# Side-chain changes in a minibinder against a Staphylococcus lloydii serine hydrolase

The target was a serine hydrolase family protein from Staphylococcus lloydii, possibly a single domain of it. The site lay near its C-terminus, where a strand and a loop led into a helix, and the binder was a helical miniprotein of 66 residues.

Target sequence: MTDIVIIHSKLGDATNHWYDWLRNNLQLEGYNVTLFDMADAYSKPLEAWVKTLDEQVNISKNDTYVITHGYGALAGLKYLELQDIDPIEGVFIISGFKEDAKDLDDNLSLDTESLDYENIRKKARQFYGLCAKDDKYVSYKETERLMEILKGTCKIKSHGGHFIDEDGFTTFITLQENIQKIMSK

Starting binder sequence: NDELLDEFYDAYDDYFANLTPENRRRMLARYEEIAAASRESGDPEFQAKVARYNALGETLRAEEAQ

This is the structural model for those sequences.
Amino acid sequence: MTDIVIIHSKLGDATNHWYDWLRNNLQLEGYNVTLFDMADAYSKPLEAWVKTLDEQVNISKNDTYVITHGYGALAGLKYLELQDIDPIEGVFIISGFKEDAKDLDDNLSLDTESLDYENIRKKARQFYGLCAKDDKYVSYKETERLMEILKGTCKIKSHGGHFIDEDGFTTFITLQENIQKIMSK
Amino acid sequence: NDELLDEFYDAYDDYFANLTPENRRRMLARYEEIAAASRESGDPEFQAKVARYNALGETLRAEEAQ
């Protein structure tokens, strides 16, 4: 019924962190879930991410949510910008950034400059941010700034890091419950 | 009630990301708050959300009593 797309971060792949755990739980709730899976994602430029998204994801209806993490937020937003669609229901952005993130390649500012945020805002009805104050890769202020531009909401946790395996995140109840609350409206 | 649930979810994630006695006690305290609110609420949807965690709550209570 409702379609869900999950776009992993550059700091892992589809088998890492909480992505498969979330997919399984959402599938048990009766949702149609696509978990994006990109080989060697850490080494691939934005255009390769967008091309692979174009191959794996088909937004066929407006009752769609896209869930993104880290660099996957940048890729997901660029992918949505390029779609000729009426707005989907929502986009979740976990640890997204506007301009900067640590340990990404030298061309990150060119990638972020390529985004047309005004056009992106037309592609979803609402944007939901989530970040942590102790994130060593993406400052929570970067996520706040991105969500201000997108005119979305932003939940800031005191702890969580980048919400990856190394931070202890193989499950993610805050995210799952927030998603279910929003989708049950 | 939504803010109580959010605080419980935060404490849950904090504990399972970092298994310390302090985090476990925080999670139990937050569970007790939503459990009390559930008993006073007439909202079956809120009651159902809390009930998902009742078995965990009982385990936490038993461990704290030791």

All structures and effects on binding were computed rather than measured, and the predictions may be mistaken. Below, residues numbered 155 and above belong to the target, and those numbered up to 66 belong to the binder.

In the starting model, binder helix 1 made most of the contacts. D2 formed a salt bridge with target K181, and D10 paired with K155 and K157 while hydrogen-bonding to T174. Y9 and D13 lay at the beginning of the target helix, Y12 rested against I173, and A17 met the loop at G168 and F169. From helix 3, R52 and Y53 reached target E177. Each mutant was made from, and compared with, the best design up to that point, called the incumbent.

## Y9E

Y9E was predicted to destabilize the complex severely. The tyrosine had lain against target I173, T174 and E177, with a hydrogen bond to E177 and a backbone hydrogen bond involving T174. The mutant could not be placed reliably on the target. Glutamate removed a broad ring and would have brought a negative charge near E177, either of which could have contributed. The starting design remained the incumbent.

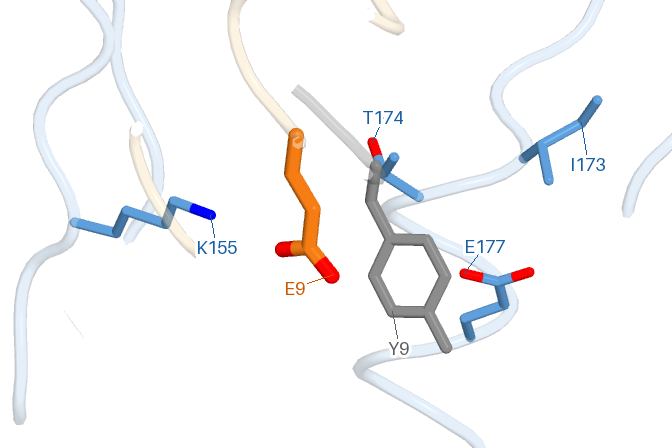
Y9E near target K155, I173, T174 and E177, with the old side chain in gray, the new one in orange and target residues in blue. The close-ups each come from a single predicted structure, whose polar contacts are dashed; the text goes by what most predictions agree on, which may be fewer bonds.

## F16Y

The change F16Y was predicted to be neutral. Both rings, at this position in helix 1, only grazed target G168, and the added hydroxyl found no partner on the target. The change was not kept.

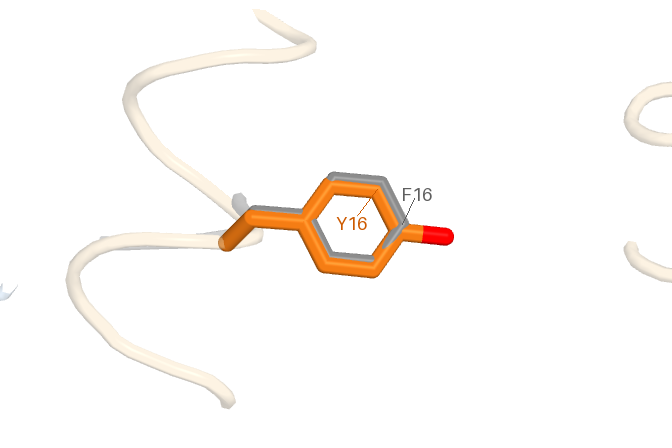
F16Y, with no target residue close enough to be drawn.

## D2W+D10E

The double mutant D2W+D10E ranked lower than the incumbent and was discarded. W2 gave up the salt bridge to target K181 and made no lasting contact in its place. E10 still paired with K155 and K157, but leaned against T174 instead of hydrogen-bonding to it.

Other contacts also shifted. Binder D13 moved from F169 toward T174, D14 gained a hydrogen bond to H159, and K49 formed a salt bridge with E177 while Y53 lost its hydrogen bond there. The decline could not be assigned to either change alone.

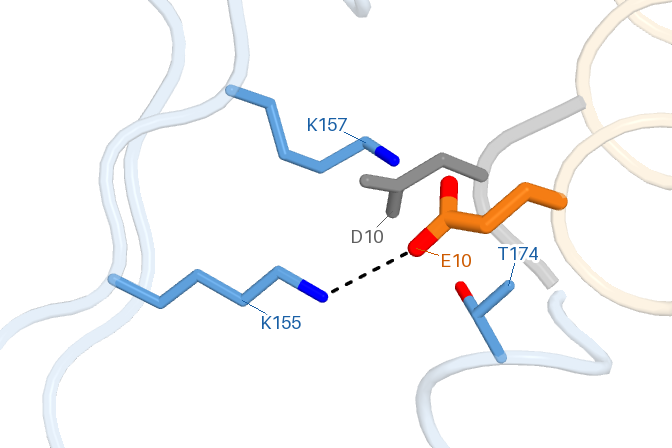
The D10E change of the double mutant, with target K155, K157 and T174.

## Y9F

Y9F was predicted to stabilize the complex and became the incumbent. Phenylalanine preserved the contacts with target I173, T174 and E177, including the backbone hydrogen bond, but had no hydroxyl to offer E177. That glutamate gained a salt bridge with binder K49 in helix 3. The ring therefore seemed to matter more than the hydroxyl, and the new charge pair may have compensated for the lost bond.

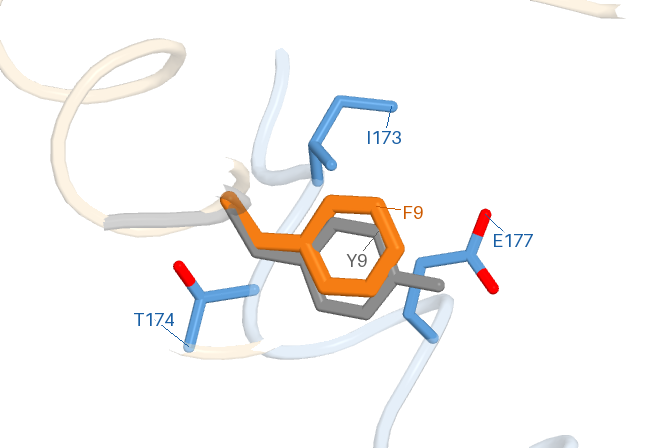
Y9F beside target I173, T174 and E177.

## A17L

A17L was predicted to be strongly deleterious and was rejected. Alanine had sat against target G168 and F169, whereas the leucine mutant yielded no dependable binding geometry. Glycine lets a helix approach the target backbone closely, so there was probably room for a methyl group here but not for a larger, branched side chain.

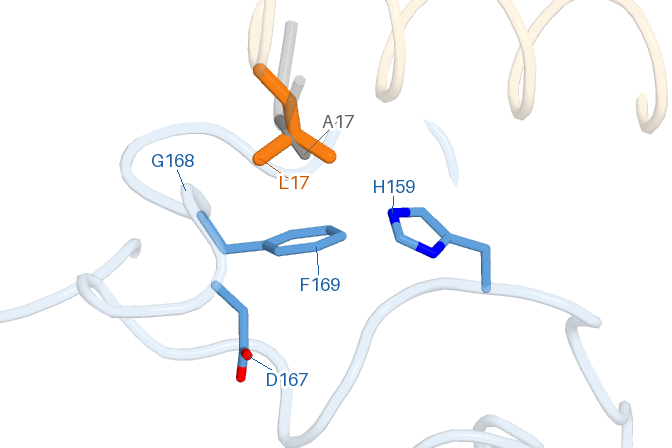
A17L with target H159, D167, G168 and F169.

## F9Y+Y53F

Combining F9Y and Y53F gave a mutant that was inferior by the score, so the incumbent stood. Y9 regained its hydrogen bond to target E177. F53 lost the one that Y53 had made to the same residue and only brushed I173, and the salt bridge between binder K49 and E177 disappeared. Helix 3 thus lost polar contacts, a plausible cost. However, the mutant also reversed the favorable Y9F change, so Y53F could not be singled out.

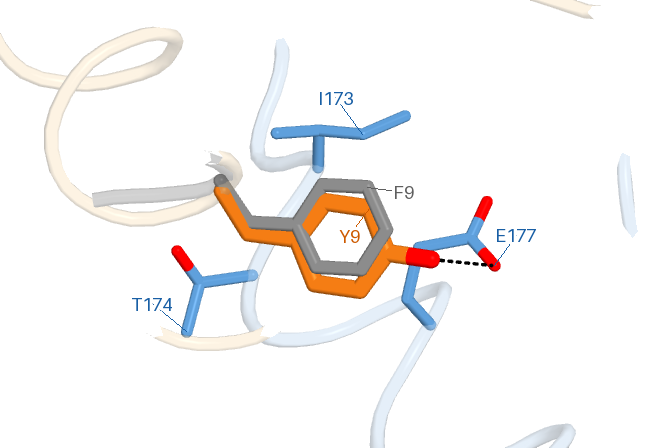
The F9Y change of the double mutant, with target I173, T174 and E177.

## D13N

D13N ranked far lower and was not retained. In helix 1, D13 had nestled against target F169, F172 and I173, hydrogen-bonding to the backbone of I173 and T174 and to the T174 side chain. With asparagine, the arrangement of the complex became uncertain.

The first turn of a helix exposes backbone NH groups and favors a nearby negative charge, so D13 probably capped the target helix. Asparagine is similar in size, but lacks the charge and replaces an accepting oxygen with a donor group.

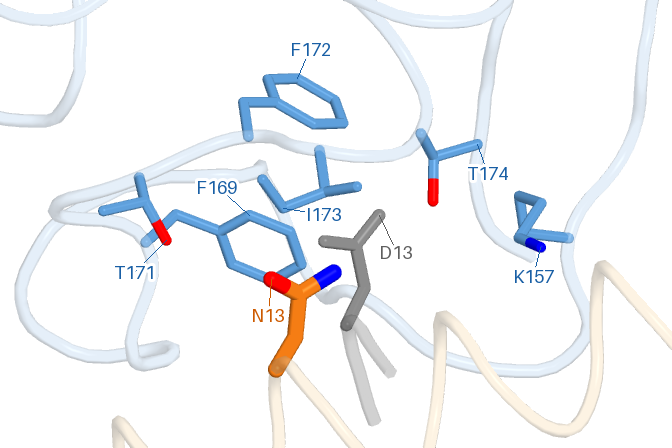
D13N with target K157, F169, T171, F172, I173 and T174.

## F9M

A large destabilization was predicted for F9M, which was set aside. The contacts of the ring with target I173, T174 and E177 gave way to a model with no trustworthy placement. Methionine is hydrophobic but flexible, which suggested that the position needed a flat, rigid surface as well as nonpolar character.

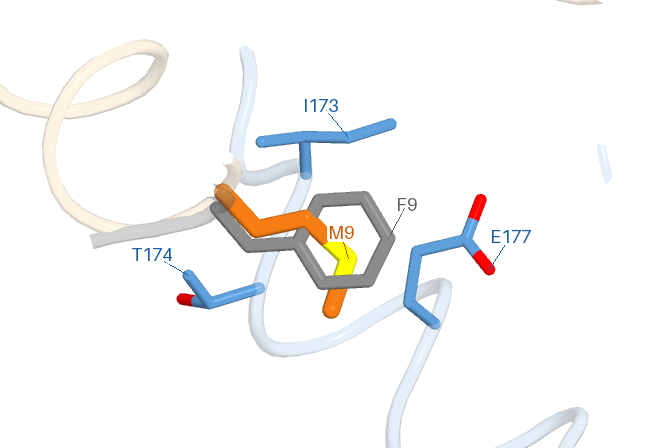
F9M beside target I173, T174 and E177.

## F9S+D10Q

F9S+D10Q was far inferior by the score and was dropped. Serine removed the ring that had covered target I173, T174 and E177, while glutamine removed the charge that had paired with K155 and K157. No convincing complex was modelled. Either loss might have sufficed, and their effects could not be separated.

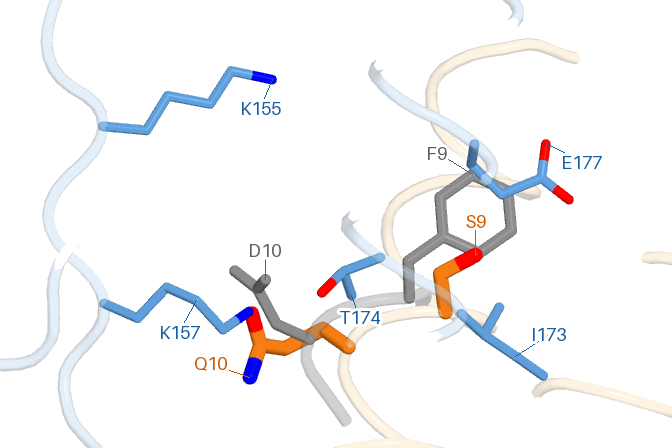
F9S+D10Q with target K155, K157, I173, T174 and E177.

## F16M

F16M was predicted to be beneficial and joined F9 in the new incumbent. Like phenylalanine, methionine only skimmed target G168, but it also made light contact with T171. Elsewhere, binder D13 gained a salt bridge with K157, and Y53 settled against E177. The direct contacts of M16 were too faint to explain the gain. Its flexibility may instead have let the binder sit a little better than either aromatic residue did.

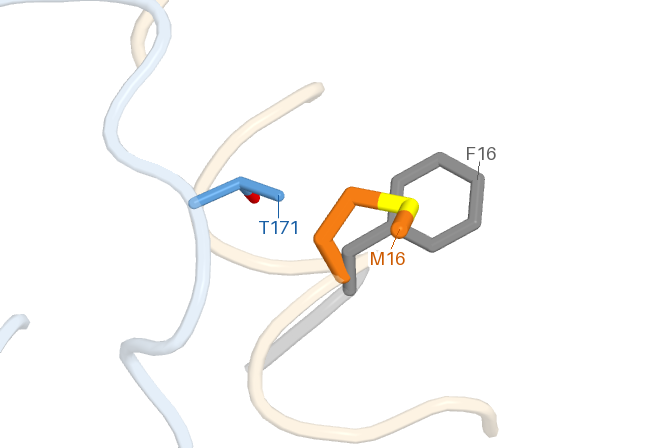
F16M near target T171.

## D13E

D13E was predicted to destabilize the complex greatly and was not adopted. Aspartate had paired with target K157 while fitting against F169, F172 and I173 and bonding to the start of the helix. The glutamate mutant had no well-defined position on the target. Charge alone was evidently insufficient, probably because the extra methylene carried the carboxylate past its hydrogen-bonding partners.

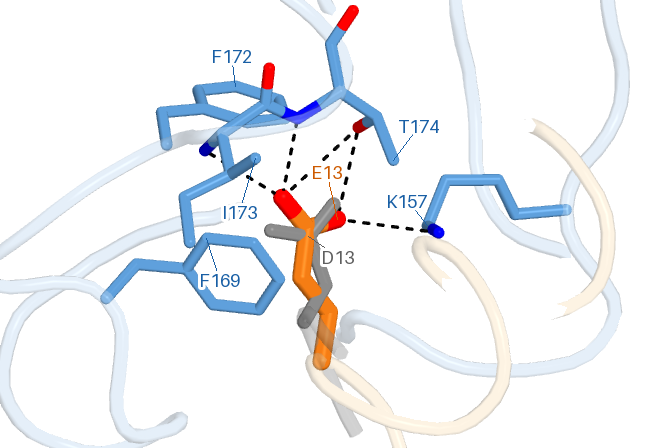
D13E with target K157, F169, F172, I173 and T174.

## D13N with M16 present

Made in the incumbent carrying M16, D13N was predicted to be severely deleterious and was again rejected. No reliable docking replaced the aspartate's network with target I173, T174 and K157. An amide could not form the salt bridge, and together with D13E the result pointed to a need for both negative charge and short reach.

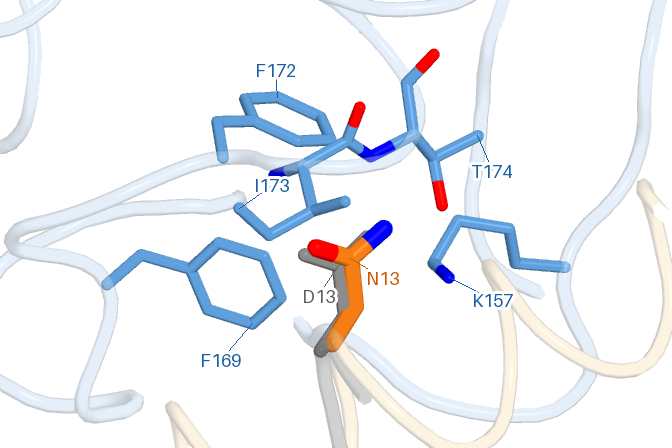
The D13N mutant laid onto the earlier design's pose, with target K157, F169, F172, I173 and T174.

## D13K

The D13K mutant ranked much lower, leaving the incumbent unchanged. The binder adopted a different pose, in which K13 had no persistent contact with the target. A long, positive side chain was presumably a poor match for both target K157 and the backbone NH groups that had welcomed aspartate.

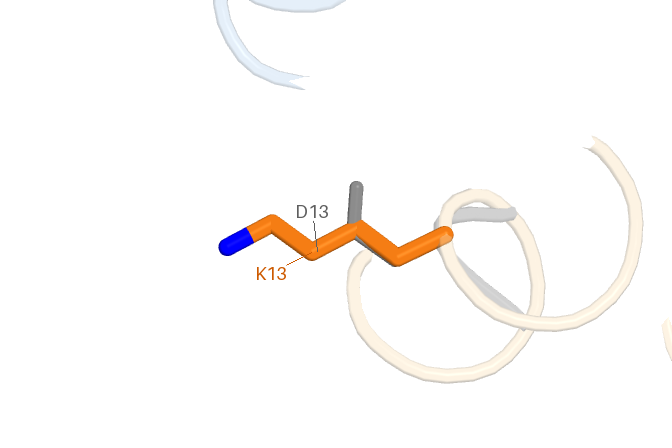
D13K, with the old binder laid onto the new pose and no target residue close enough to be drawn.

## F9Y+R52E

F9Y+R52E was superior by the score, and both changes passed into the incumbent. Y9 lay against target I173, T174 and E177 and restored the hydrogen bond to E177, although the backbone bond involving T174 was lost. In helix 3, R52 had formed a salt bridge with E177 and a hydrogen bond with Q180. E52 lost both and placed a like charge near E177, while binder K49 came to rest against that target residue.

The contacts did not readily explain the improvement, since like charges usually repel. K49 may have partly screened the glutamates from each other, but neither change could be credited on its own.

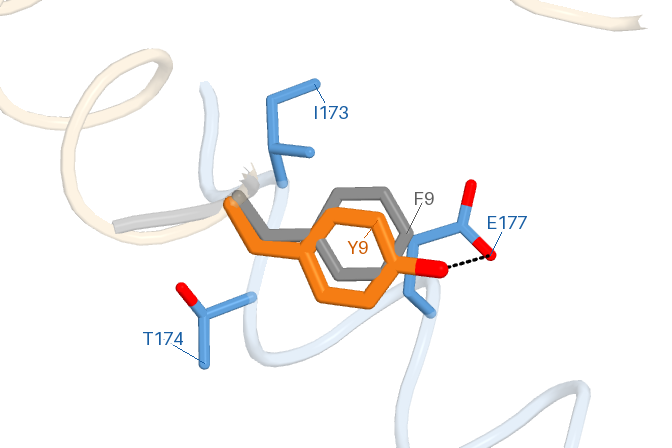
The F9Y change that accompanied R52E, with target I173, T174 and E177.

## Y9R

Y9R was predicted to be highly deleterious and was discarded. Although arginine could in principle have paired with target E177, the mutant produced no credible binding mode. As with glutamate and methionine, a flexible chain apparently could not replace the ring against I173, T174 and E177.

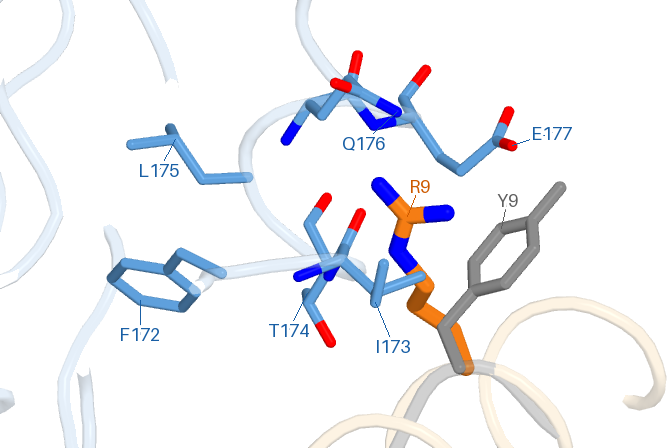
The Y9R mutant laid onto the earlier design's pose, with target F172, I173, T174, L175, Q176 and E177.

## D10E

On its own, D10E ranked far below the incumbent and was not kept. Aspartate had bridged target K155 and K157, whereas the glutamate mutant could not be positioned with any certainty. The shorter side chain may have fitted this pair better. Glutamate had still reached both lysines in D2W+D10E, however, so the severity appeared to depend on the rest of the binder.

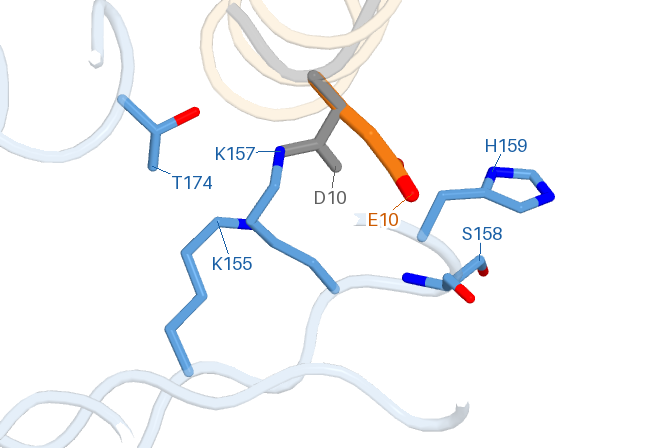
The D10E mutant laid onto the earlier design's pose, with target K155, K157, S158, H159 and T174.

## D10E+Y12F

D10E+Y12F was predicted to cause a major loss of stability in the complex, and the incumbent was retained. D10 had paired with target K155 and K157, and Y12 had rested against I173, but the mutant's placement was unreliable. Because D10E alone had already had this effect, the result revealed little about the hydroxyl of Y12.

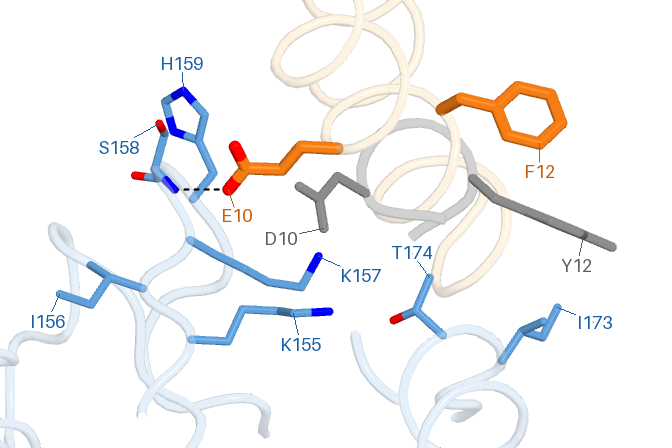
D10E+Y12F with target K155, I156, K157, S158, H159, I173 and T174.

## Final design

The best design was the incumbent produced by F9Y+R52E. Because position 9 had returned to tyrosine, it differed from the start only by F16M+R52E. It ranked far higher than the starting design, and its interface was predicted with confidence.

Final binder sequence: NDELLDEFYDAYDDYMANLTPENRRRMLARYEEIAAASRESGDPEFQAKVAEYNALGETLRAEEAQ

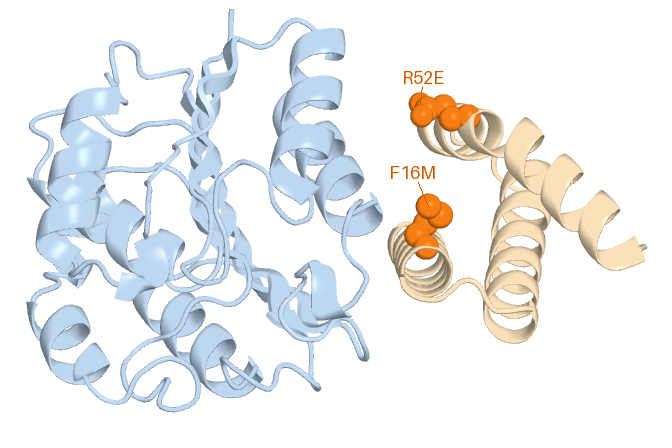
The final complex, with the target in pale blue, the binder in pale orange and the side chains that differ from the start as orange spheres.

## What the predictions favored at this site

The predicted interface was carried mainly by binder helix 1. Position 13 called for aspartate, whose short, charged side chain met the target backbone at I173 and T174 and paired with K157. Position 9 called for an aromatic ring, phenylalanine or tyrosine, across I173, T174 and E177. Aspartate was preferred at position 10, facing K155 and K157, and a small alanine at position 17, against G168 and F169. At the periphery, methionine was favored over either ring tried at position 16.

Supporting contacts came from binder D2 with K181, Y12 with I173, and K49 and Y53 with E177, although none was tested in isolation. The salt bridge from R52 was dispensable, at least alongside F9Y. The predictions argued against replacing D13, lengthening D10, adding bulk at position 17, or exchanging the ring at position 9 for a flexible or charged side chain.